The binder covers a mostly basic face of its target, where arginine, lysine and histidine side chains on neighbouring β-strands surround a few greasy residues, and a loop at one edge adds an acidic residue. The target is a HigB family toxin of a type II toxin-antitoxin system, from an unclassified Bradyrhizobium; the binder is a nanobody of 118 residues. Nothing here is measured in a laboratory: the structures are modelled, and each effect is called from how a structure prediction model rates the interface.

Target sequence: MRIHGHGLMQKFWTNFPDAEKSLRAWFYEAKAASWNMPAELKAHYRHASILKRGRAVFNICGNKYRLVVHINYDAGIVLIGWLGTHADYDNISAEQI

Starting nanobody sequence: QVQLVESGGGLVQPGGSLRLSCVASGFTFGPYTMNWFRQAPGKEREFVAGVQLDVDLTYYADSVKGRFTVSRDDAKNTVYLQMNSLKPEDTGVYYCKRGDDSRGPALWGQGTQVTVSS

The two are predicted to dock like this:
Amino acid sequence: MRIHGHGLMQKFWTNFPDAEKSLRAWFYEAKAASWNMPAELKAHYRHASILKRGRAVFNICGNKYRLVVHINYDAGIVLIGWLGTHADYDNISAEQI
Amino acid sequence: QVQLVESGGGLVQPGGSLRLSCVASGFTFGPYTMNWFRQAPGKEREFVAGVQLDVDLTYYADSVKGRFTVSRDDAKNTVYLQMNSLKPEDTGVYYCKRGDDSRGPALWGQGTQVTVSS
């Protein structure tokens, strides 16, 4: 996949250094992946949540952090939309981001 | 009947412009991604541009960035592809597709021919 919005990851691990290794691992795995539909993403990341409008939510560092992305499967593009703690995620509507 | 109908294709000189339309019927815009594809003779269909309608997020292939613009008119249930600075390499049949999400099937239009030739 082609990943956009990488600056959000860098900003996040500046404030949450324990996330850097896991976020870098996610980035390289997603960059190497070719998800053509939500089912392929879910097969690769079984704990990911598939949302409406091409969104997905990934768990980072187990249950500590959430990564919300926008995906155009036809384009092969992933847009990083939001990063935060599990608690912060409970207070937002990811389908609205 | 659920369908997509493309129009606005034609013959144009290099450097010219065309505006394609994709009219949707049988469903309301909202939870869908609408994508443009093209297919040159003897080649596979390739992604060109798209929009996530609910959040107005736009996507472009690298080959068309800065030259093509996707837009919409919700009152007309229509997505547009404005094609500027056209090149011979842009020649092909252009298809509108309602993108697959976890909630609905993919839907293709029949296509409109674009020919960029001197």
């Amino acid at each position: 996949m082609r990943i956009h919005g990488h600056g959000l990851m860098q900003k996040f691990w500046t404030n949450f250094p324990d996330a850097e290794k896991s976020l870098r691992a996610w980035f390289y795995e997603a960059k190497a992946a070719s998800w053509n539909m939500p089912a392929e993403l879910k097969a690769h990341y079984r704990h990911a949540s598939i949302l409406k409008r091409g969104r997905a939510v990934f768990n980072i560092c187990g249950n500590k952090y959430r990564l919300v992305v926008h995906i155009n499967y036809d384009a092969g593009i992933v847009l990083i939309g939001w990063l935060g703690t599990h608690a912060d995620y409970d207070n937002i509507s990811a389908e609205q981001i | 009947q659920v369908q997509l109908v493309e129009s606005g294709g034609g013959l144009v000189q290099p450097g010219g412009s065309l505006r394609l339309s994709c009219v949707a019927s049988g469903f309301t815009f909202g939870p869908y991604t609408m994508n443009w594809f093209r297919q040159a003779p003897g080649k596979e269909r390739e992604f060109v541009a798209g929009v996530q309608l609910d959040v107005d997020l736009t996507y472009y292939a690298d080959s068309v960035k800065g030259r093509f613009t996707v837009s919409r008119d919700d009152a007309k249930n229509t997505v547009y592809l404005q094609m500027n600075s056209l090149k011979p390499e842009d020649t092909g049949v252009y298809y509108c597709k309602r993108g697959d999400d976890s909630r609905g099937p993919a839907l293709w239009g029949q296509g409109t021919q674009v020919t960029v030739s001197s």

On the target, the strands contribute R2, H4, K52, R55, H70, N72, I77 and L79, and the loops R53, D74 and A75. Binder numbering is sequential, not an antibody scheme. For the starting nanobody, the first baseline, the model gives no dependable placement on the target, so its contacts cannot be read. Each step alters the current baseline, which changes only when a variant is predicted to bind better.

Step 1: Y59→K + G99→P

Y59 sits in CDR2 and G99 in CDR3 of the binder. The substitutions trade an aromatic ring for a positive charge and a flexible residue for a rigid one. What the old residues touch is unknown, as the baseline has no reliable pose.

With Y59→K + G99→P, binding is predicted to weaken, and the baseline stays. The variant has no reliable pose either, so contacts explain nothing; a lysine facing a basic surface is one possible handicap.

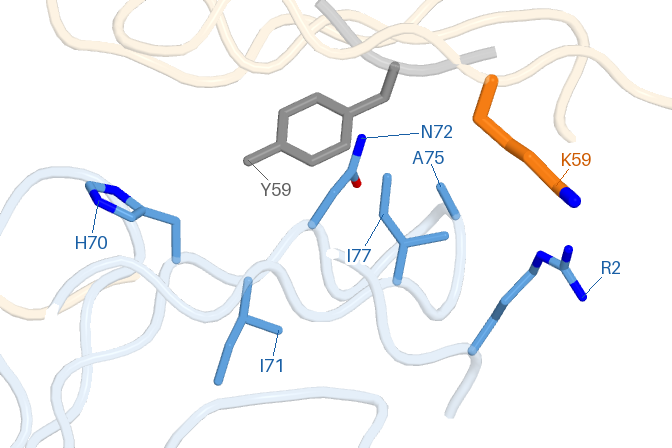
Close-up of Y59→K, with the old side chain gray, the new one orange and target residues R2, H70, I71, N72, A75 and I77 blue. Each close-up shows one of several predicted models, with close polar atoms joined by dashes; a bond that most other predictions lack is treated as absent in the text.

Step 2: Q52→D + R103→D

Q52 lies in CDR2 and R103 in CDR3. One substitution turns a neutral side chain acidic; the other reverses a charge. The baseline's contacts at both positions remain unknown.

The double mutant Q52→D + R103→D is classified as affinity-reducing by prediction, and it is not carried forward. Added acid might be expected to suit a basic surface, but without a trustworthy pose before or after, the contacts cannot say why it does not help here.

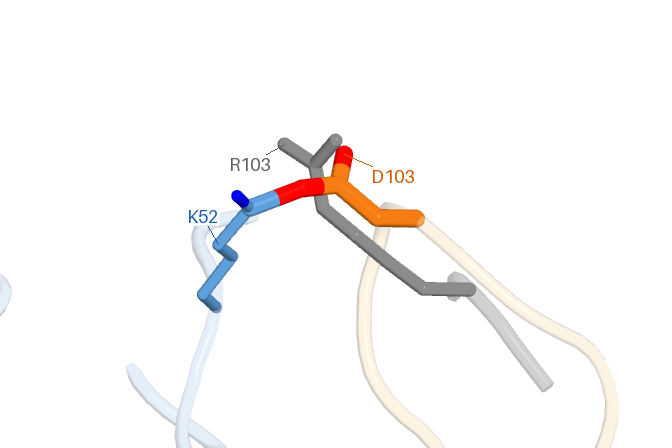
Close-up of R103→D, with target residue K52 drawn.

Step 3: N35→L + Y59→L

N35, in CDR1, loses its polar amide, and Y59, in CDR2, loses its ring and hydroxyl. Both become leucine, a purely greasy side chain. The old contacts are again unresolved.

Of the two, the baseline and the N35→L + Y59→L variant, the better predicted binder of the target is the baseline, which stays in place. The variant is not placed dependably, so the loss has no visible structural cause; giving up polar groups at two positions may contribute.

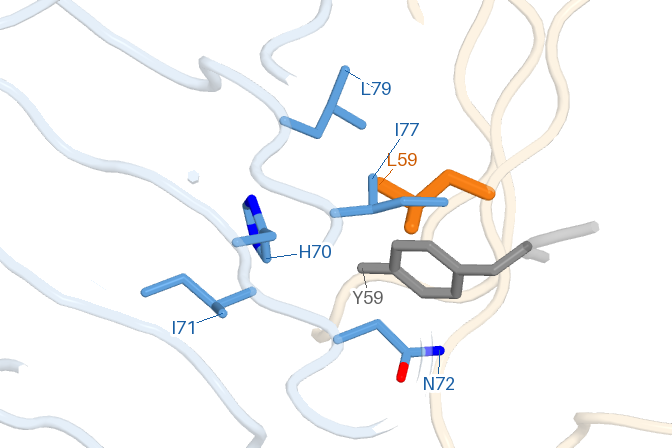
Close-up of Y59→L, with target residues H70, I71, N72, I77 and L79 drawn.

Step 4: L57→Y

This single substitution in CDR2 replaces an aliphatic side chain with an aromatic one that carries a hydroxyl. The contacts of L57 are unknown.

For variant L57→Y, the predicted affinity shows a large gain, and it becomes the baseline. The complex now has a dependable modelled pose, in which Y57 hydrogen-bonds to the target's H4 and rests against H4 and L79. Tyrosine probably suits this spot because it offers both a polar group and a broad nonpolar surface, where leucine offers only the latter.

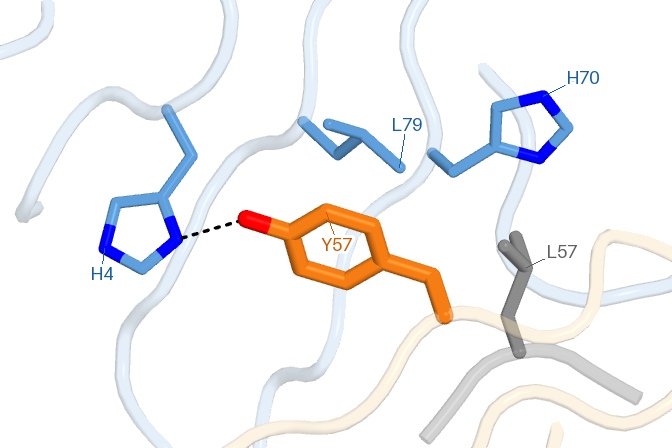
Close-up of L57→Y, with target residues H4, H70 and L79 drawn.

Step 5: K97→N

K97, in CDR3, lies against the target's D74 and forms a salt bridge with it. Asparagine is shorter and uncharged.

With K97→N, binding is predicted to weaken greatly, and the baseline stays. The variant has no dependable pose. As this is the only change, the likely reason is the loss of the positive charge that pairs with D74.

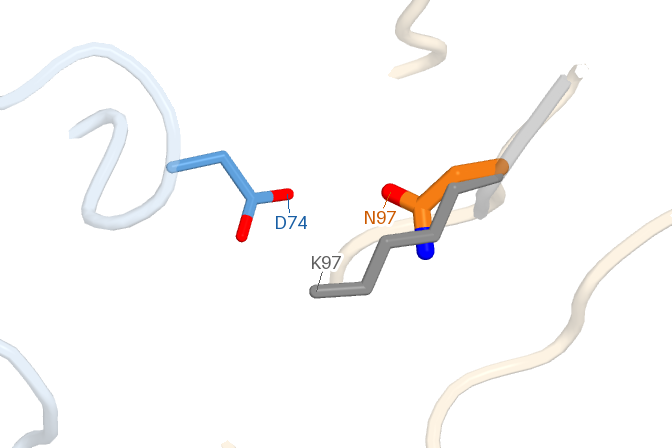
Close-up of K97→N, the variant laid onto the earlier design's pose, with target residue D74 drawn.

Step 6: K97→H

The same lysine, with the same salt bridge to D74, is now replaced by histidine, which is shorter and mostly uncharged at neutral pH.

The mutant K97→H is classified as strongly affinity-reducing by prediction, so K97 is retained. The reliable pose disappears again. A weak, part-time charge probably does not replace lysine's full one opposite D74.

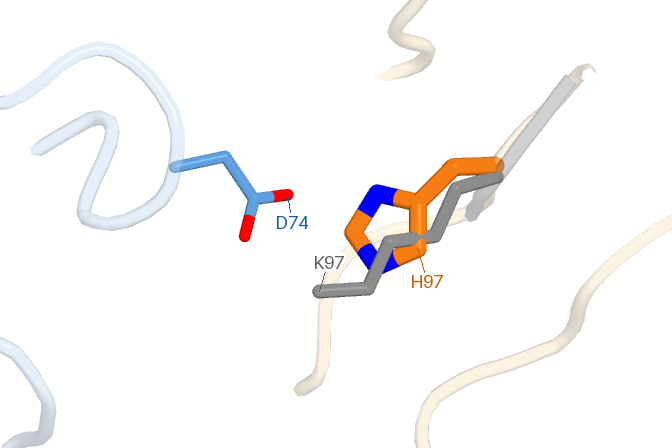
Close-up of K97→H, the variant laid onto the earlier design's pose, with target residue D74 drawn.

Step 7: V55→F + D101→Q

V55, in CDR2, lightly meets the target's H70. D101, in CDR3, makes slight contact with P38 and R53. The substitutions enlarge the first side chain and remove the charge of the second.

Of the two, the baseline and the V55→F + D101→Q variant, the better predicted binder is the baseline, by a wide margin, and it stays. No dependable pose remains to show new contacts. Phenylalanine's bulk or the lost acid near R53 could be responsible, and the pair does not separate them.

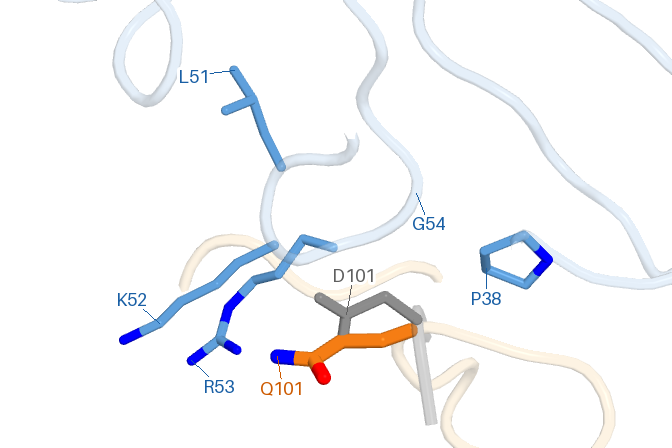
Close-up of D101→Q, with target residues P38, L51, K52, R53 and G54 drawn.

Step 8: Q52→D + V55→I

Both positions are in CDR2. Q52 hydrogen-bonds to the target's H70 and leans on it; V55 touches the same histidine lightly. One substitution adds a negative charge, the other a single methylene group.

For variant Q52→D + V55→I, the predicted affinity shows a gain, and both substitutions enter the baseline. D52 gives up the hydrogen bond and lies loosely near R53, R55 and H70, while I55 now sits firmly against H70. An acid near two arginines and a fuller greasy contact are both plausible benefits, but their shares are unknown.

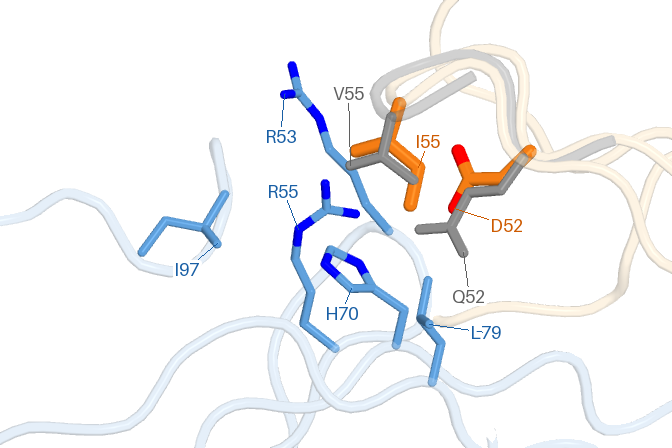
Close-up of Q52→D and V55→I, with target residues R53, R55, H70, L79 and I97 drawn.

Step 9: N35→Q + K97→N

N35, in CDR1, hydrogen-bonds to the target's N72 and D74 and rests against D74. K97 forms its salt bridge with D74. Glutamine keeps the amide but is longer; asparagine removes the charge.

With N35→Q + K97→N, binding is predicted to weaken greatly, and the baseline stays. The modelled pose is lost. K97→N alone has the same effect in step 5, so it may account for this result, and the part played by N35→Q stays open.

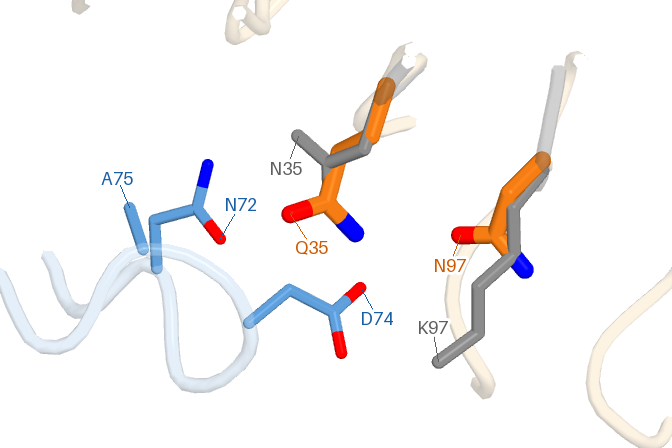
Close-up of N35→Q and K97→N, the variant laid onto the earlier design's pose, with target residues N72, D74 and A75 drawn.

Step 10: N35→D + S102→G

N35 again starts with its hydrogen bonds to N72 and D74. S102, in CDR3, only skims the target's L51. The substitutions make the first residue acidic and strip the side chain from the second.

The double mutant N35→D + S102→G is classified as strongly affinity-reducing by prediction, and the baseline is kept. No reliable pose survives. An aspartate facing the target's own D74 should be repelled, which is a likely reason, though S102→G is not ruled out.

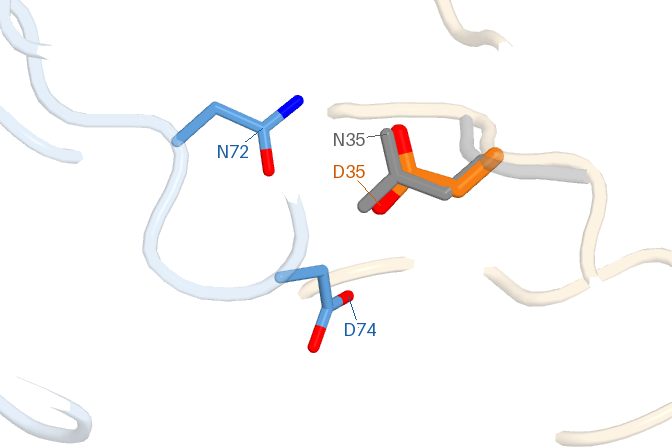
Close-up of N35→D, the variant laid onto the earlier design's pose, with target residues N72 and D74 drawn.

Step 11: T33→Y + D54→W + D101→L

T33, in CDR1, brushes N72. D54, in CDR2, forms salt bridges with R53 and R55. D101, in CDR3, lightly meets R53 and G54. Two acids are replaced by greasy side chains and a small residue by a large one.

Of the two, the baseline and the T33→Y + D54→W + D101→L variant, the better predicted binder is neither, and the baseline stays. Y33 hydrogen-bonds to the backbone of I71 and lies against I71 and N72; W54 covers R53; L101 has no steady contact. D52 gains a salt bridge with R55, so new contacts may offset the lost charges.

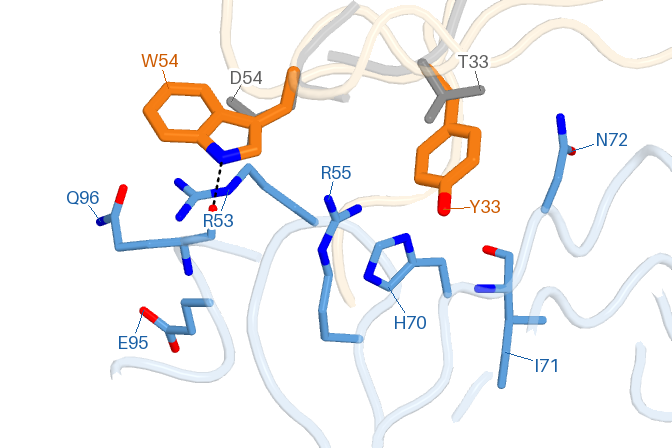
Close-up of T33→Y and D54→W, with target residues R53, R55, H70, I71, N72, E95 and Q96 drawn.

Step 12: F29→L + M34→I + G99→P

F29 and M34, in CDR1, and G99, in CDR3, have no steady contact with the target. The first two substitutions exchange one greasy side chain for another; the third stiffens the loop.

For variant F29→L + M34→I + G99→P, the predicted affinity shows a gain, and all three substitutions join the baseline. L29 and I34 still do not touch the target, and P99 only grazes D74. D52 now forms a salt bridge with R55. The effect is probably indirect, perhaps through loop shape, and cannot be assigned to one substitution.

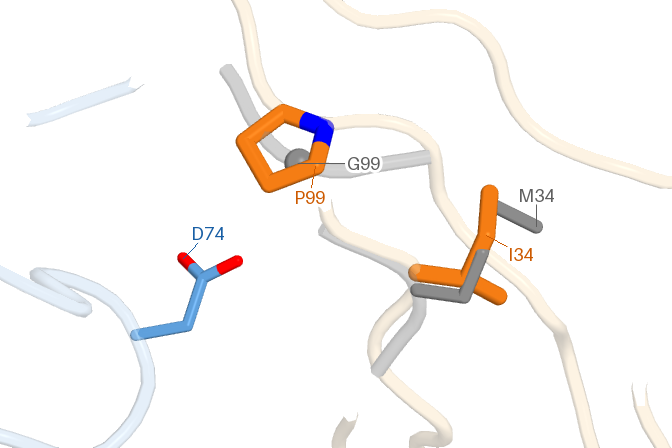
Close-up of M34→I and G99→P, with target residue D74 drawn.

Step 13: P31→W + Y32→F + I55→L

P31, in CDR1, rests against R53, and its neighbour Y32 touches R53 lightly. I55, in CDR2, sits against H70. The substitutions bring a large ring, remove a hydroxyl and move a branch point.

With P31→W + Y32→F + I55→L, binding is predicted to weaken, and the baseline stays. W31 and L55 keep their partners, R53 and H70, while F32 loses its light contact. That small change hardly explains the result, and the three substitutions are not separated.

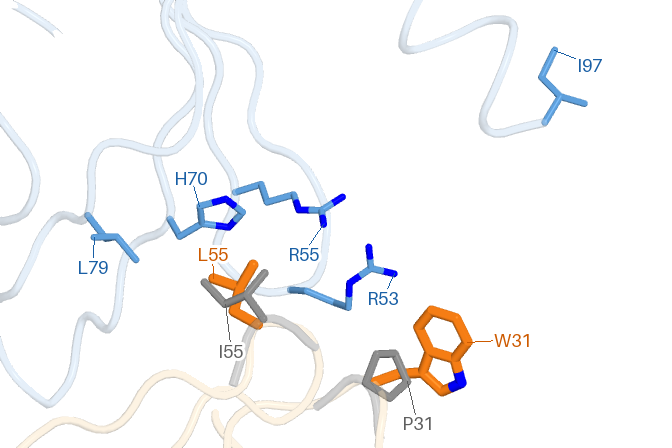
Close-up of P31→W and I55→L, with target residues R53, R55, H70, L79 and I97 drawn.

Step 14: P31→Y + Y57→M

P31 lies against R53. Y57 hydrogen-bonds to H4 and covers L79. Methionine can still supply greasy contact but has no hydroxyl.

The double mutant P31→Y + Y57→M is classified as strongly affinity-reducing by prediction, and neither substitution is kept. Y31 still meets R53 and M57 still meets L79, while the binder's R103 moves against the target's K52. The missing hydrogen bond to H4 is the likeliest cause, with P31→Y not excluded.

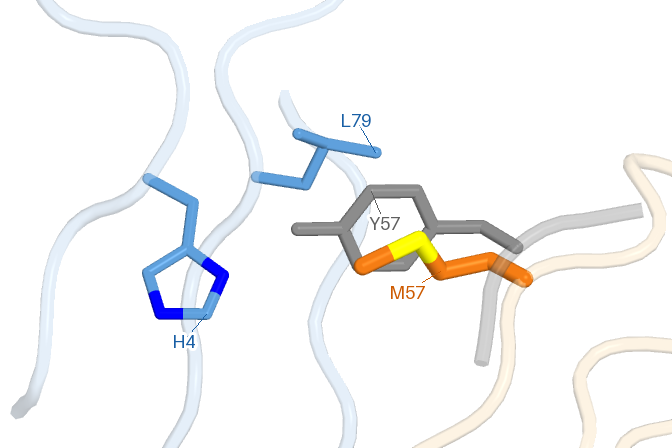
Close-up of Y57→M, with target residues H4 and L79 drawn.

Step 15: D52→M + Y57→V

D52 holds its salt bridge with R55, and Y57 its hydrogen bond to H4 and contact with L79. Both CDR2 residues become nonpolar.

Of the two, the baseline and the D52→M + Y57→V variant, the better predicted binder is the baseline, by a wide margin, and it stays. M52 settles on H70, I71 and N72, and V57 keeps L79, but Y59 loses its contacts with N72 and A75. Greasy contact probably does not repay the lost salt bridge and hydrogen bond.

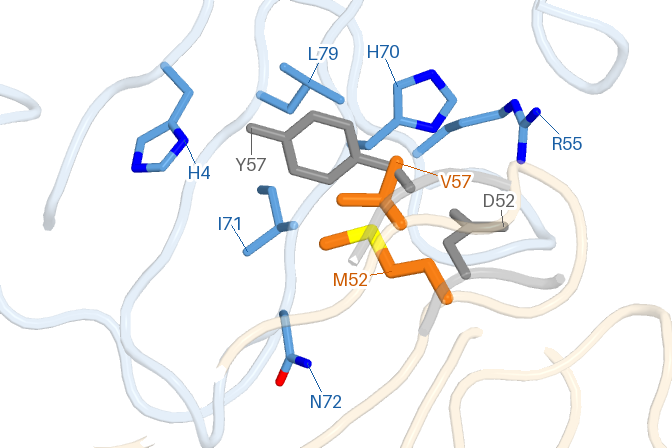
Close-up of D52→M and Y57→V, with target residues H4, R55, H70, I71, N72 and L79 drawn.

Step 16: I55→Y

I55 sits against H70 in the middle of the CDR2 contact. Tyrosine is larger, aromatic and partly polar.

For variant I55→Y, the predicted affinity shows a loss, and I55 remains. Y55 still rests on H70, but the salt bridge between D52 and R55 is gone. The bulkier side chain may disturb its neighbour.

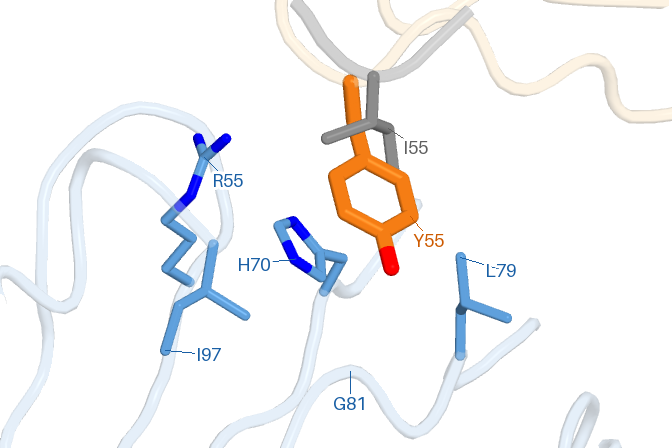
Close-up of I55→Y, with target residues R55, H70, L79, G81 and I97 drawn.

Step 17: R103→D + G104→Y

Both residues are in CDR3, and neither has a steady contact with the target. The first substitution reverses a charge; the second adds a large aromatic side chain.

With R103→D + G104→Y, binding is predicted to improve, and both substitutions enter the baseline. D103 forms a salt bridge with K52, and Y104 lightly meets R53. D101 now lies against K52 and hydrogen-bonds to the backbone of R53. Acid in place of base beside a lysine is a likely benefit, though G104→Y may share in it.

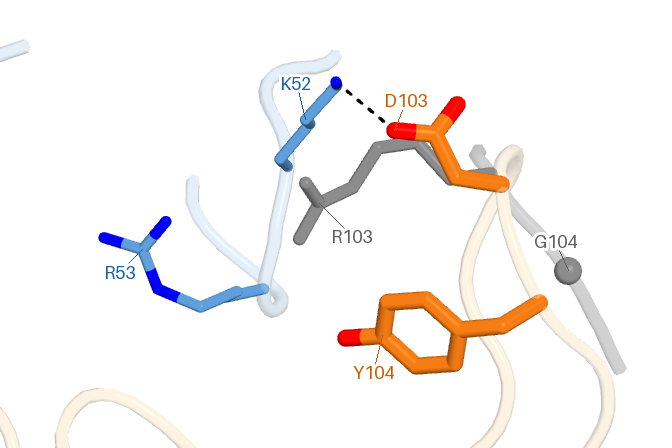
Close-up of R103→D and G104→Y, with target residues K52 and R53 drawn.

Step 18: N35→Q + S102→W

N35 hydrogen-bonds to N72 and D74; S102 makes slight contact with K52. The first side chain grows by one carbon, the second from very small to very large.

The double mutant N35→Q + S102→W is classified as strongly affinity-reducing by prediction, and the baseline stands. No dependable pose remains. Extra size at either position could be at fault, and the pair does not tell which.

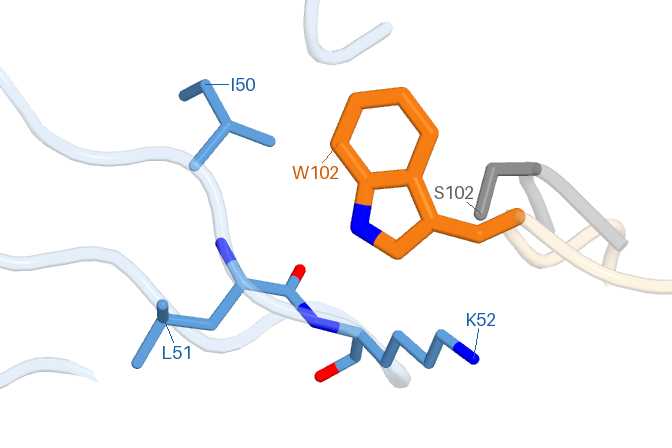
Close-up of S102→W, the variant laid onto the earlier design's pose, with target residues I50, L51 and K52 drawn.

The best design overall

The variant from step 17 is the best design, with a large predicted gain over the starting nanobody and a dependable modelled interface. It carries F29→L, M34→I, Q52→D, V55→I, L57→Y, G99→P, R103→D and G104→Y.

Best design sequence: QVQLVESGGGLVQPGGSLRLSCVASGFTLGPYTINWFRQAPGKEREFVAGVDLDIDYTYYADSVKGRFTVSRDDAKNTVYLQMNSLKPEDTGVYYCKRPDDSDYPALWGQGTQVTVSS

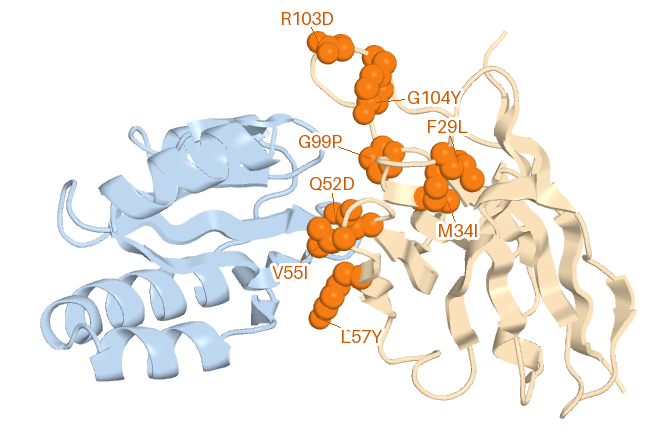
The whole final complex, with the target pale blue, the binder pale orange and the side chains that differ from the start shown as orange spheres.

What this target wants from a binder

The predictions favor a binder that matches charge around a greasy centre. The clearest lessons come from single substitutions. Position 57 wants tyrosine, which reaches H4 and L79; methionine and valine keep only the L79 contact and do worse, though each is tried alongside another change. Position 97 wants lysine opposite D74, since neither asparagine nor histidine replaces it. Position 55 favors isoleucine against H70: tyrosine alone is worse, and phenylalanine and leucine also fall short in combinations.

Acids suit the basic side of the site. In the best model, D52 pairs with R55, D54 with R53 and R55, D103 with K52, and D101 reaches K52 and R53. The support is uneven: D52 and D103 arrive with other substitutions, aspartate at both positions does not help the starting design, and replacing D54 and D101 together with T33 leaves the prediction unchanged.

Position 35 appears to want asparagine, whose amide meets N72 and D74; leucine, glutamine and aspartate all accompany losses, never alone. Y59 covers N72, A75 and I77, and its lysine and leucine variants also do worse in pairs. The framework residues F37 and F47, near D74, and D62, paired with R2, are untested and sensibly left alone.

What to avoid, on these predictions, is losing the positive charge facing D74, placing an acid there, or trading the polar reach of Y57 for grease alone. Extra bulk at positions 31, 55 and 102 is also a poor bet, with firm evidence only for tyrosine at 55. K65 lies close to R2 with like charge, so a neutral or acidic residue there is a reasonable but untested idea.